# Design review: an antibody Fv against a Lentilactobacillus CSD domain-containing protein

Target sequence: MLYGKVKTYNAKNGFGFISQDRGDDLFFFKNAFHGEDYAKIVPGVRVGYVVVEGQKGPQAAKGKLLPKRVNNCIQNGIFVEYNY

Starting Fv, with each chain numbered sequentially: VH: QVQLVESGGGVVRPGRSLRLSCAASGFTSNNGSYNWVRQAPGKGLEWVAYIGALGITKYYRDSVKGRFTISRDDSKNTLYLQMNSLRTEDTAVYYCARASWYLDKSTGEPQAYEVWGLGTTVTVSS VL: DIVMTQSPLSLSVTPGEPASISCRSSQSVVNSNGNTFLDWYLQKPGHSPQLLIYLVSNRASGVPDRFSGSGSGTEYTLKISRVEAEDVGVYYCMQSVSDSYTFGQGTKLEIK

Predicted starting complex, target first:
């Protein structure tokens, strides 16, 4: 499974791009994700996926929305910001 | 600035082979898919073959299966069509076309981008 | 194969008037993921084809907004709201949903 974050998403058309952790930006249809997650697809959300061949170039498939990394370090009361 | 240039067409007798090449330039990555599309004189467009961006998925029209082979060499940015056992009905101008997704920076919207070559002529005749 | 049937096969339009071209598929052009792979192309006289509309209704880069696509199921339409002289050529619908892609027969657009 590869990882990145949503770079852009057009909810009207159901298309977007992922900024991959490694490699070029990757196109996705919203259907790469589970239908329950459509409203949560916004720029900045971390995602897991695989790359498949599409009719017009490579695209994401088997998409999962991931929580932002949260560090709870209780040392002198330090907390890491949680962002959904 | 993005260009596709086909080559390898010619006049051959039935049963012979030709190899078409499509040289691609002006792309920043190997993230496109390709099609070969042909057009017989005075006729409409006819799709011939597809190859995916990873070089794994290949589709062929039924009339060329077993005779034609599509391939790509991304180190040379070149698409190929090996055409064996040529028939008179294969006579056409052969175009290569490359499609990719890109992000339009001026609109912030995803877009399809597709470029076609000028074509190379294949004539199969007795 | 999915047969794509265009209508009309030829039309002659006065500049500034609308034009409409239909495309009927013999089967669904919606893939297993719910995406509709129905595109429109223009081939101007003496030129290679160019993509106009992809995924039913999305204009390719540089395509004027007088071009629009619509449709669902097995019936799709390309509309030109105000035809201009540069729009002359042959228009094709194309499906890329199956493992054997197909074009319609083409519709020749001429200026009266």
């Amino acid at each position: 499974m590869l990882y990145g974050k949503v770079k852009t998403y057009n909810a009207k058309n159901g298309f977007g791009f992922i900024s991959q952790d490694r490699g070029d930006d990757l196109f996705f249809f919203k259907n790469a994700f589970h239908g329950e997650d459509y409203a949560k697809i916004v720029p900045g959300v971390r995602v897991g996926y695989v790359v498949v061949e599409g009719q017009k170039g490579p695209q994401a498939a088997k998409g999962k929305l991931l929580p932002k990394r949260v560090n709870n370090c209780i040392q002198n009361g330090i907390f890491v910001e949680y962002n959904y | 600035q993005v260009q596709l240039v086909e080559s390898g067409g010619g006049v051959v007798r039935p049963g012979r082979s030709l190899r078409l090449s499509c040289a691609a330039s002006g792309f920043t990555s190997n993230n496109g898919s390709y099609n070969w599309v042909r057009q017989a004189p005075g006729k409409g467009l006819e799709w011939v073959a597809y190859i995916g961006a990873l070089g794994i998925t290949k589709y062929y029209r039924d009339s060329v299966k077993g005779r034609f082979t599509i391939s790509r060499d991304d180190s040379k940015n070149t698409l190929y069509l090996q055409m064996n056992s040529l028939r008179t009905e294969d006579t056409a101008v052969y175009y290569c076309a490359r499609a990719s997704w890109y992000l339009d920076k001026s609109t912030g919207e995803p877009q399809a981008y597709e470029v076609w070559g000028l074509g190379t002529t294949v004539t199969v005749s007795s | 194969d999915i047969v794509m049937t265009q209508s009309p096969l030829s039309l002659s339009v006065t500049p500034g008037e609308p034009a409409s071209i239909s495309c009927r598929s013999s089967q669904s052009v919606v893939n297993s993921n719910g995406n509709t792979f129905l595109d429109w192309y223009l081939q101007k006289p003496g030129h290679s084809p160019q993509l106009l509309i992809y995924l039913v209704s999305n204009r390719a880069s540089g395509v004027p907004d007088r071009f629009s696509g619509s449709g669902s199921g097995t019936e799709y339409t390309l509309k030109i709201s105000r035809v201009e002289a540069e729009d002359v050529g042959v228009y094709y619908c194309m499906q890329s949903v199956s493992d054997s892609y197909t074009f319609g027969q083409g519709t020749k657009l001429e200026i009266k």

All complexes described here were modelled, so both the structures and the binding outcomes are predictions, not measurements.

## 1. Heavy A99->S

Heavy A99, in CDR-H3, lay against target K56 and was changed to serine. Predicted affinity held steady, and the starting design remained the baseline. The serine kept the same contact, while heavy N31 lost its contact with target P58. The added hydroxyl seemed to be tolerated without finding a partner on the target.

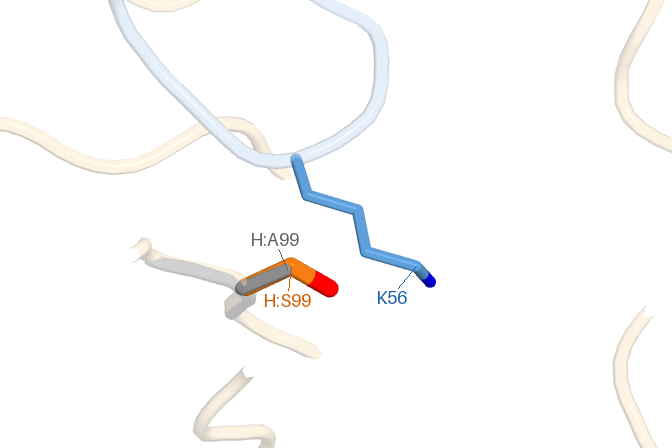
Heavy A99->S beside target K56, with the old side chain in gray, the new one in orange and the target in blue. Throughout, dashed lines are the polar contacts of just the one model drawn; the description keeps to bonds found in a majority of the models.

## 2. Heavy L54->F

Phenylalanine replaced heavy L54 in CDR-H2, which touched target E53 and hydrogen-bonded to it through its own backbone. Predicted affinity rose, and this mutant became the baseline.

Heavy F54 kept both interactions and also reached target V51, V52 and P58. The broad ring probably covered this nonpolar patch better than leucine could. Elsewhere, heavy A112 met target K56 and light S96 gained a hydrogen bond to target Q55, while heavy S33 lost one to target G57.

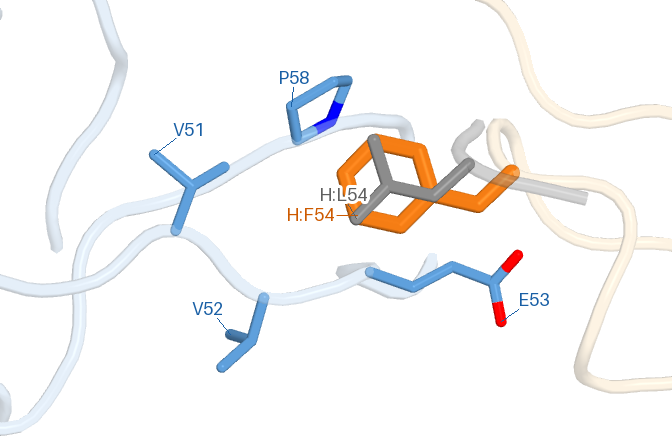
Heavy L54->F with target V51, V52, E53 and P58.

## 3. Heavy I56->K and light N33->D

Both original residues made backbone hydrogen bonds, heavy I56 in CDR-H2 to target E53 and light N33 in CDR-L1 to target N31. With lysine and aspartate in their places, predicted affinity rose, and both mutations were carried forward.

The same bonds persisted and none were added, so the contacts did not explain the gain. The new charges may have complemented the target's surface, but neither mutation was tested alone.

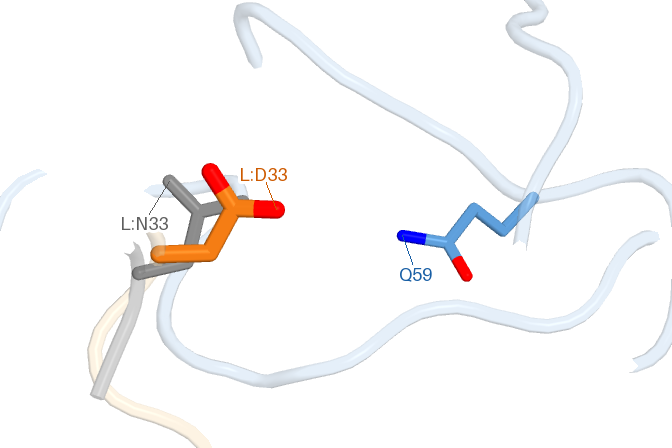
Light N33->D shown with target Q59.

## 4. Heavy F54->Y

This mutation added a hydroxyl to heavy F54, whose ring covered target V51, V52, E53 and P58. Predicted affinity fell sharply, and the baseline kept phenylalanine. The mutant could not be placed reliably on the target, leaving no contacts to interpret. One possibility is that the largely nonpolar patch offered neither room nor a partner for a hydroxyl.

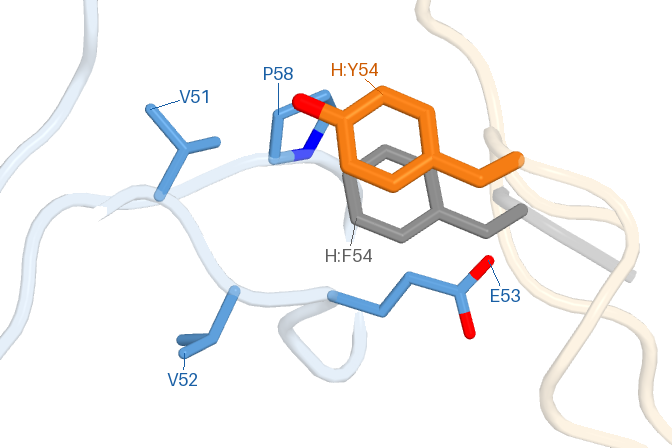
Heavy F54->Y with target V51, V52, E53 and P58.

## 5. Heavy G32->I and heavy Y50->W

Heavy G32 in CDR-H1 had no consistent target contact, while heavy Y50 in CDR-H2 bonded to the backbone of target G54 and rested on target Q55. Enlarging both brought a steep fall in predicted affinity, and neither change was kept.

Heavy I32 only grazed target K56, G57 and P58, and heavy W50 touched target Q55 and bonded to its backbone. Heavy N31 gained a hydrogen bond to target D24, but heavy A53 lost contact with target G57 and heavy K56 lost its bond to target E53. Bulk at either site may have displaced CDR-H2.

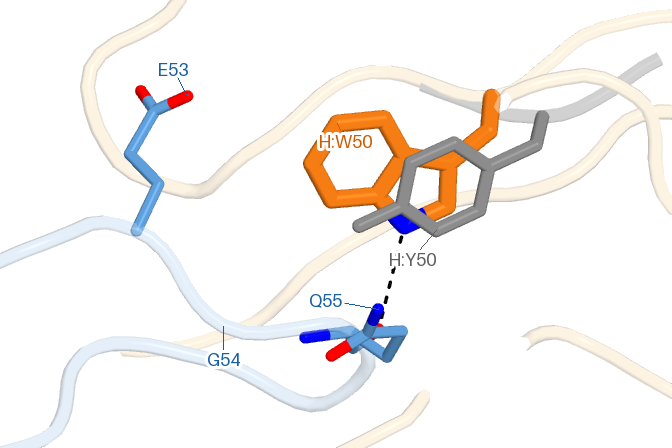
Heavy Y50->W with target E53, G54 and Q55.

## 6. Heavy A99->S

Serine was tried again at heavy A99, which still sat against target K56 in the current baseline. Predicted affinity was essentially unchanged, and alanine stayed. The serine preserved that contact, although light D39 lost its salt bridge to target K56, heavy A53 parted from target P58, and heavy W101 from target G57. Those interactions apparently mattered little, or their loss was offset.

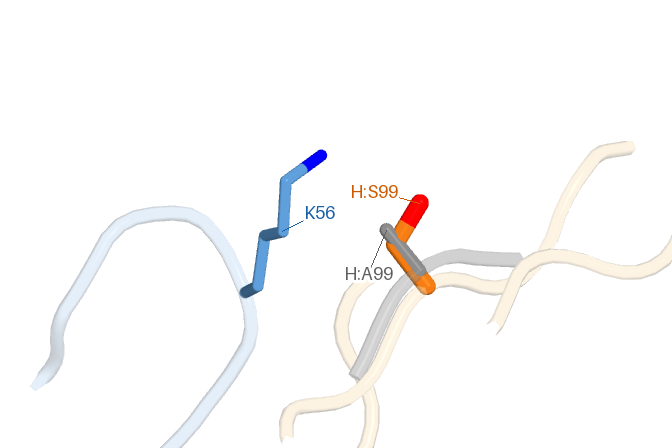
Heavy A99->S next to target K56.

## 7. Heavy G32->R and heavy S100->E

Charged residues replaced heavy G32, which made no lasting target contact, and heavy S100 in CDR-H3, which brushed target K56. Predicted affinity fell far below the baseline, and the pair was dropped. No dependable binding arrangement emerged. Together with mutant 5, this hinted that heavy position 32 had little room, although each test included a second mutation.

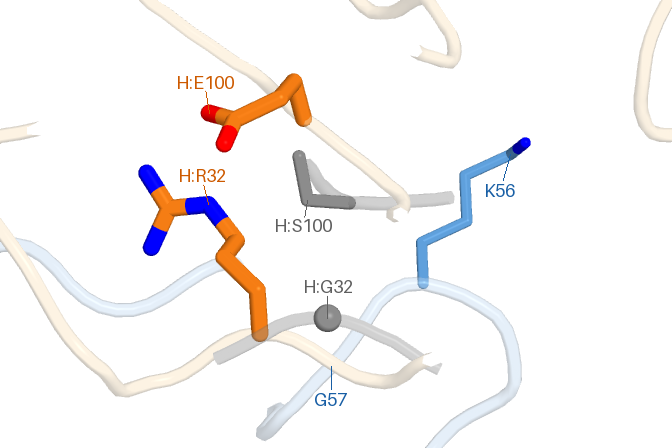
Heavy G32->R and S100->E with target K56 and G57.

## 8. Heavy F54->L and heavy L103->Y

Heavy F54, spanning target V51, V52, E53 and P58, reverted to leucine. Heavy L103, which lay against target K7, T8 and F17 from CDR-H3, became tyrosine. Predicted affinity fell, so the baseline stood.

The tyrosine kept all three neighbors, but heavy L54 retained only target E53. Heavy W101 gained contacts with target F17 and K56, while heavy S33 lost touch with the latter. Given mutant 2, uncovering the nonpolar patch probably explained at least part of the fall.

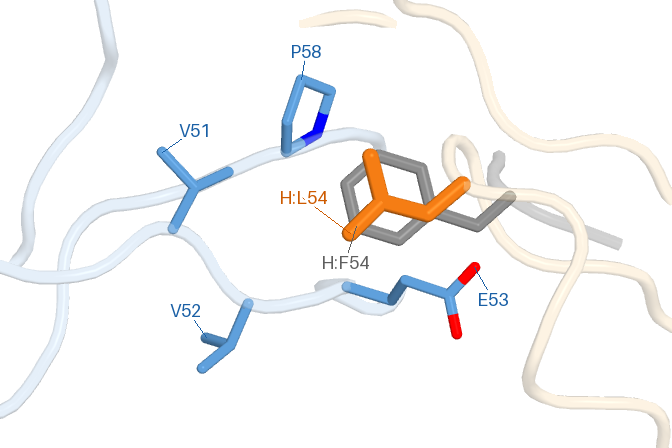
Heavy F54->L with target V51, V52, E53 and P58.

## 9. Heavy Y50->L and heavy L103->S

Smaller residues replaced heavy Y50, which engaged target G54 and Q55, and heavy L103, which touched target K7, T8 and F17. The result was a fall in predicted affinity, and neither was retained.

Heavy L50 lost the hydrogen bond and scarcely reached target Q55, while heavy S103 kept only target F17. Heavy A53 also lost target G57. Thinner packing at either site could have been responsible.

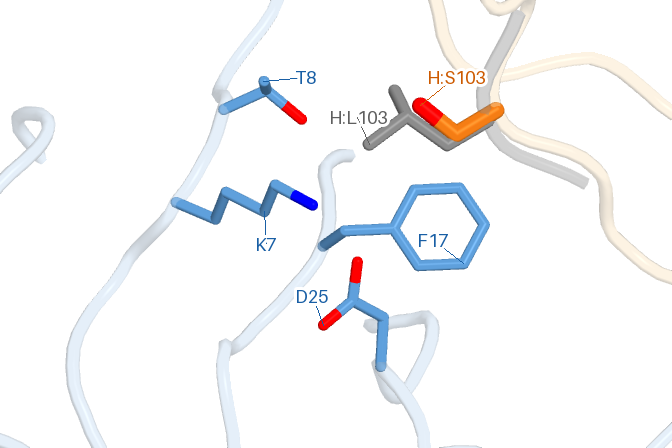
Heavy L103->S with target K7, T8, F17 and D25.

## 10. Heavy A99->S and heavy Y102->V

Two CDR-H3 residues changed together: heavy A99, against target K56, and heavy Y102, in marginal contact with target F17. Predicted affinity rose, and both mutations entered the baseline.

Each new residue had the same contact as its predecessor. As in mutant 6, heavy W101 lost target G57 and light D39 lost its salt bridge. Serine alone had been neutral, which pointed to the valine, by itself or in combination with serine. The contacts gave no reason, though a β-branched residue might have favored the loop's bound shape.

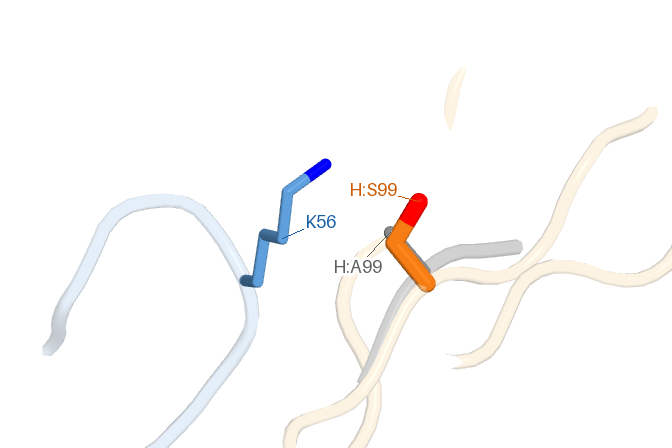
Heavy A99->S alongside target K56.

## 11. Heavy V102->Y and light N58->F

Heavy V102, just within reach of target F17, returned to tyrosine. Phenylalanine replaced light N58 in CDR-L2, which hydrogen-bonded to target N13 and touched target F15. Predicted affinity fell steeply, and the mutant was set aside.

Heavy Y102 still only grazed target F17. Light F58 touched target N13 and F15 without the hydrogen bond, and light Y54 and L55 both lost target F15, although CDR-H3 gained contacts elsewhere. Disturbed light-chain packing and the loss of valine may both have contributed.

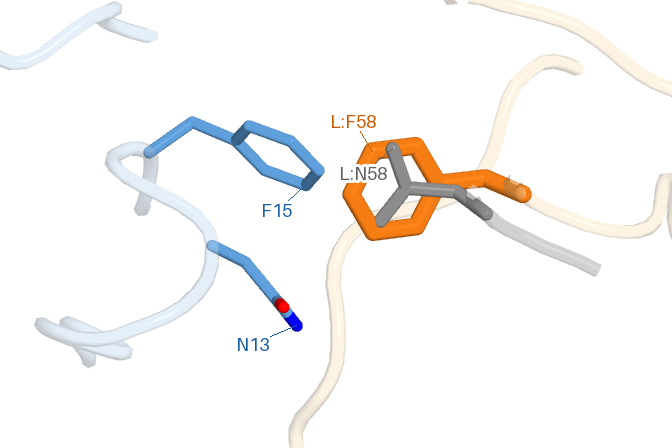
Light N58->F with target N13 and F15.

## 12. Heavy T57->S and light D33->N

Heavy T57 in CDR-H2 held target E53 through backbone and side-chain hydrogen bonds, and light D33 made a backbone bond to target N31. With serine and asparagine substituted, predicted affinity fell sharply, and the baseline was kept.

Heavy S57 preserved both bonds, whereas light N33 was left with only a faint contact to target N31. A benefit from aspartate would fit mutant 3, but the lost threonine methyl could also have mattered.

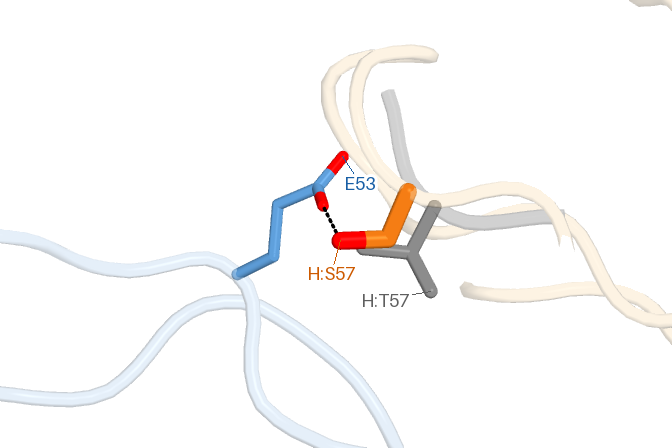
Heavy T57->S beside target E53.

## 13. Heavy V102->A and heavy L103->F

Heavy V102, which skimmed target F17, became alanine, and heavy L103, on target K7, T8 and F17, became phenylalanine. A large fall in predicted affinity ruled out the pair.

The alanine still skimmed target F17, and the phenylalanine kept target T8 and F17 but lost K7. So small a change hardly explained the outcome, and an altered CDR-H3 shape may have played a part.

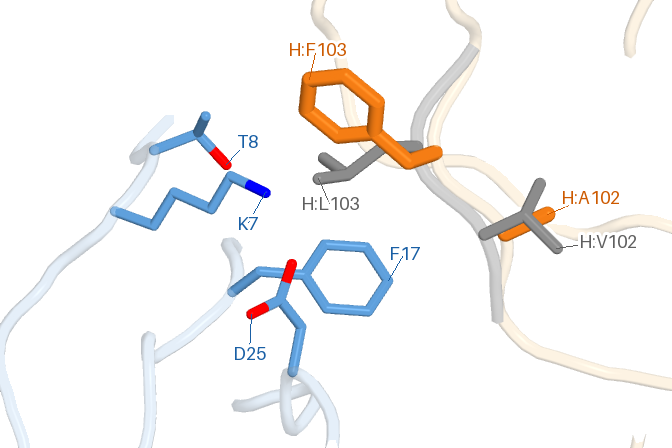
Heavy L103->F and V102->A with target K7, T8, F17 and D25.

## 14. Light Y54->L

Light Y54, a framework residue resting against target F15, was changed to leucine. Predicted affinity fell a long way, and tyrosine stayed.

The leucine made no stable target contact. Heavy Y50 lost its bond to the backbone of target Q55, and heavy A112 lost target K56. Gains elsewhere, including the restored light D39 salt bridge, did not compensate. The tyrosine ring probably both covered target F15 and supported the neighboring loops.

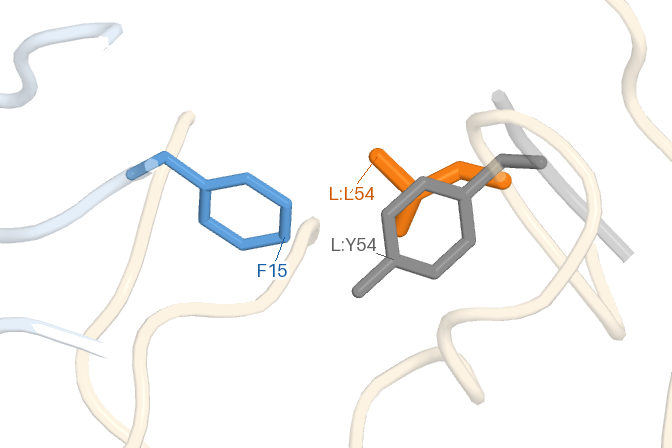
Light Y54->L beside target F15.

## 15. Heavy T57->F and heavy L103->S

Phenylalanine replaced heavy T57, a hydrogen-bond partner of target E53, and serine replaced heavy L103 on target K7, T8 and F17. Predicted affinity fell, leaving the baseline in place.

Heavy F57 lay against target E53 and kept the backbone bond, but had no hydroxyl to offer the carboxylate. Heavy S103 again reached only target F17. Either loss was a plausible cause.

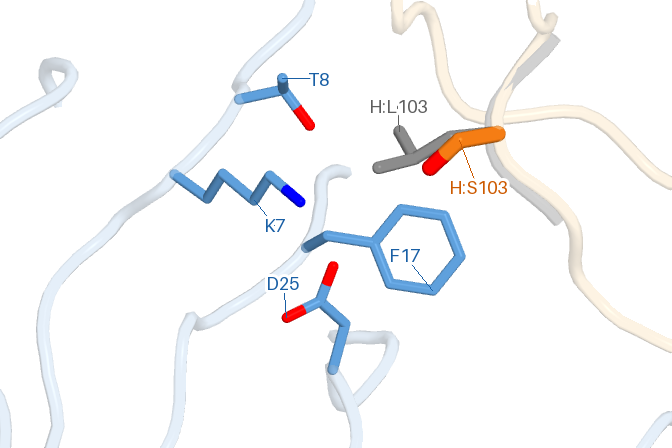
Heavy L103->S with target K7, T8, F17 and D25.

## 16. Heavy F54->L and heavy S100->N

Heavy F54, over target V51, V52, E53 and P58, became leucine, and heavy S100, lightly touching target K56, became asparagine. This mutant's predicted affinity fell, and it was not adopted.

Heavy N100 made a backbone-to-backbone hydrogen bond with target K56, and the light D39 salt bridge returned. However, heavy L54 again held only target E53, and heavy Y50 and light S96 lost bonds to target Q55. As in mutant 8, the missing ring was a likely cost.

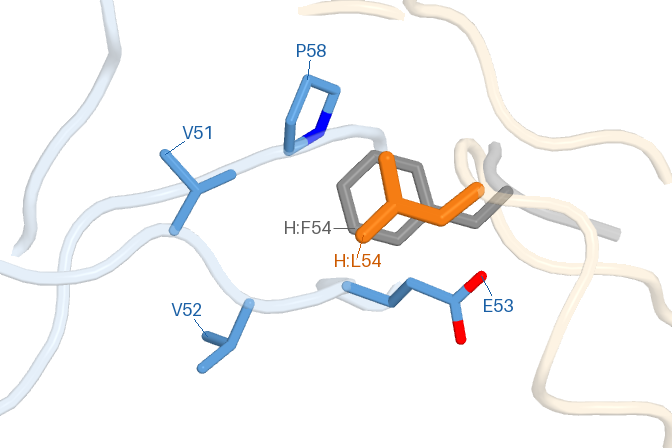
Heavy F54->L with target V51, V52, E53 and P58.

## 17. Heavy G52->K

Lysine replaced heavy G52 in CDR-H2, which had only a glancing contact with target E53. Predicted affinity fell sharply, and glycine was retained.

The lysine touched target E53 and bonded to its backbone, but heavy S33, Y50 and A53 lost contacts with target K56, G54 and G57, respectively. The long side chain probably crowded a closely fitted region, costing more than its own bond supplied.

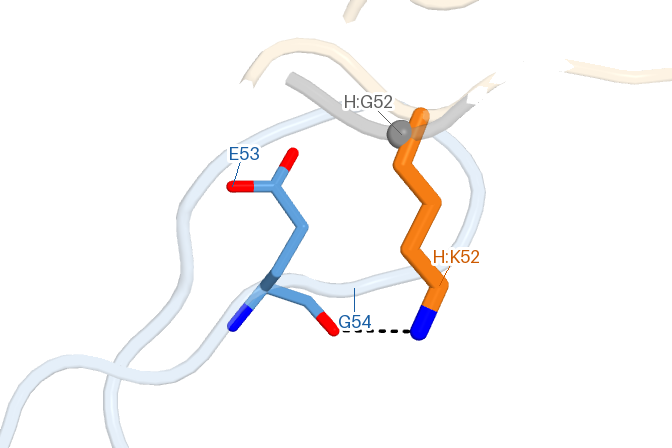
Heavy G52->K with target E53 and G54.

## The resulting design

Mutant 10 was the best design overall, with predicted affinity far above that of the starting Fv. It carried heavy L54->F, I56->K, A99->S and Y102->V, together with light N33->D, and its interface was modelled with confidence.

Final sequence: VH: QVQLVESGGGVVRPGRSLRLSCAASGFTSNNGSYNWVRQAPGKGLEWVAYIGAFGKTKYYRDSVKGRFTISRDDSKNTLYLQMNSLRTEDTAVYYCARSSWVLDKSTGEPQAYEVWGLGTTVTVSS VL: DIVMTQSPLSLSVTPGEPASISCRSSQSVVNSDGNTFLDWYLQKPGHSPQLLIYLVSNRASGVPDRFSGSGSGTEYTLKISRVEAEDVGVYYCMQSVSDSYTFGQGTKLEIK

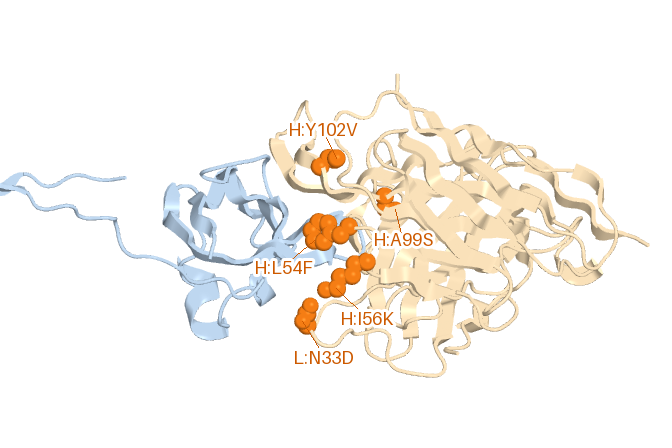
The whole final complex, with the target in pale blue, the binder in pale orange and side chains that differ from the start as orange spheres.

## What the predictions favored

Along target V51 to P58, the predictions favored a nonpolar ring beside a set of hydrogen-bond donors. Phenylalanine at heavy 54 outperformed both leucine and tyrosine, while the backbone of heavy 54 to 57 and the heavy T57 hydroxyl held target E53. Heavy Y50 bonded to the backbone of target G54 and Q55, and acidic heavy E114 paired with target K56.

The target's aromatic residues F15, F17, F27 and F29 were covered largely by aromatic and aliphatic side chains: heavy W101, L103 and P110, and light F37, Y54 and L55. Of these, only light Y54 was tested alone, and tyrosine was strongly preferred to leucine. Paired mutations gave more tentative support to heavy K56, V102 and L103 and light D33 and N58. Heavy 99 accepted alanine or serine.

The predictions argued against a long side chain at heavy G52, and possibly at heavy G32, and against trading the hydrogen-bonding side chains of heavy Y50, heavy T57 or light N58 for nonpolar ones. Above all, they favored keeping the rings of heavy F54 and light Y54 against the target without crowding CDR-H2.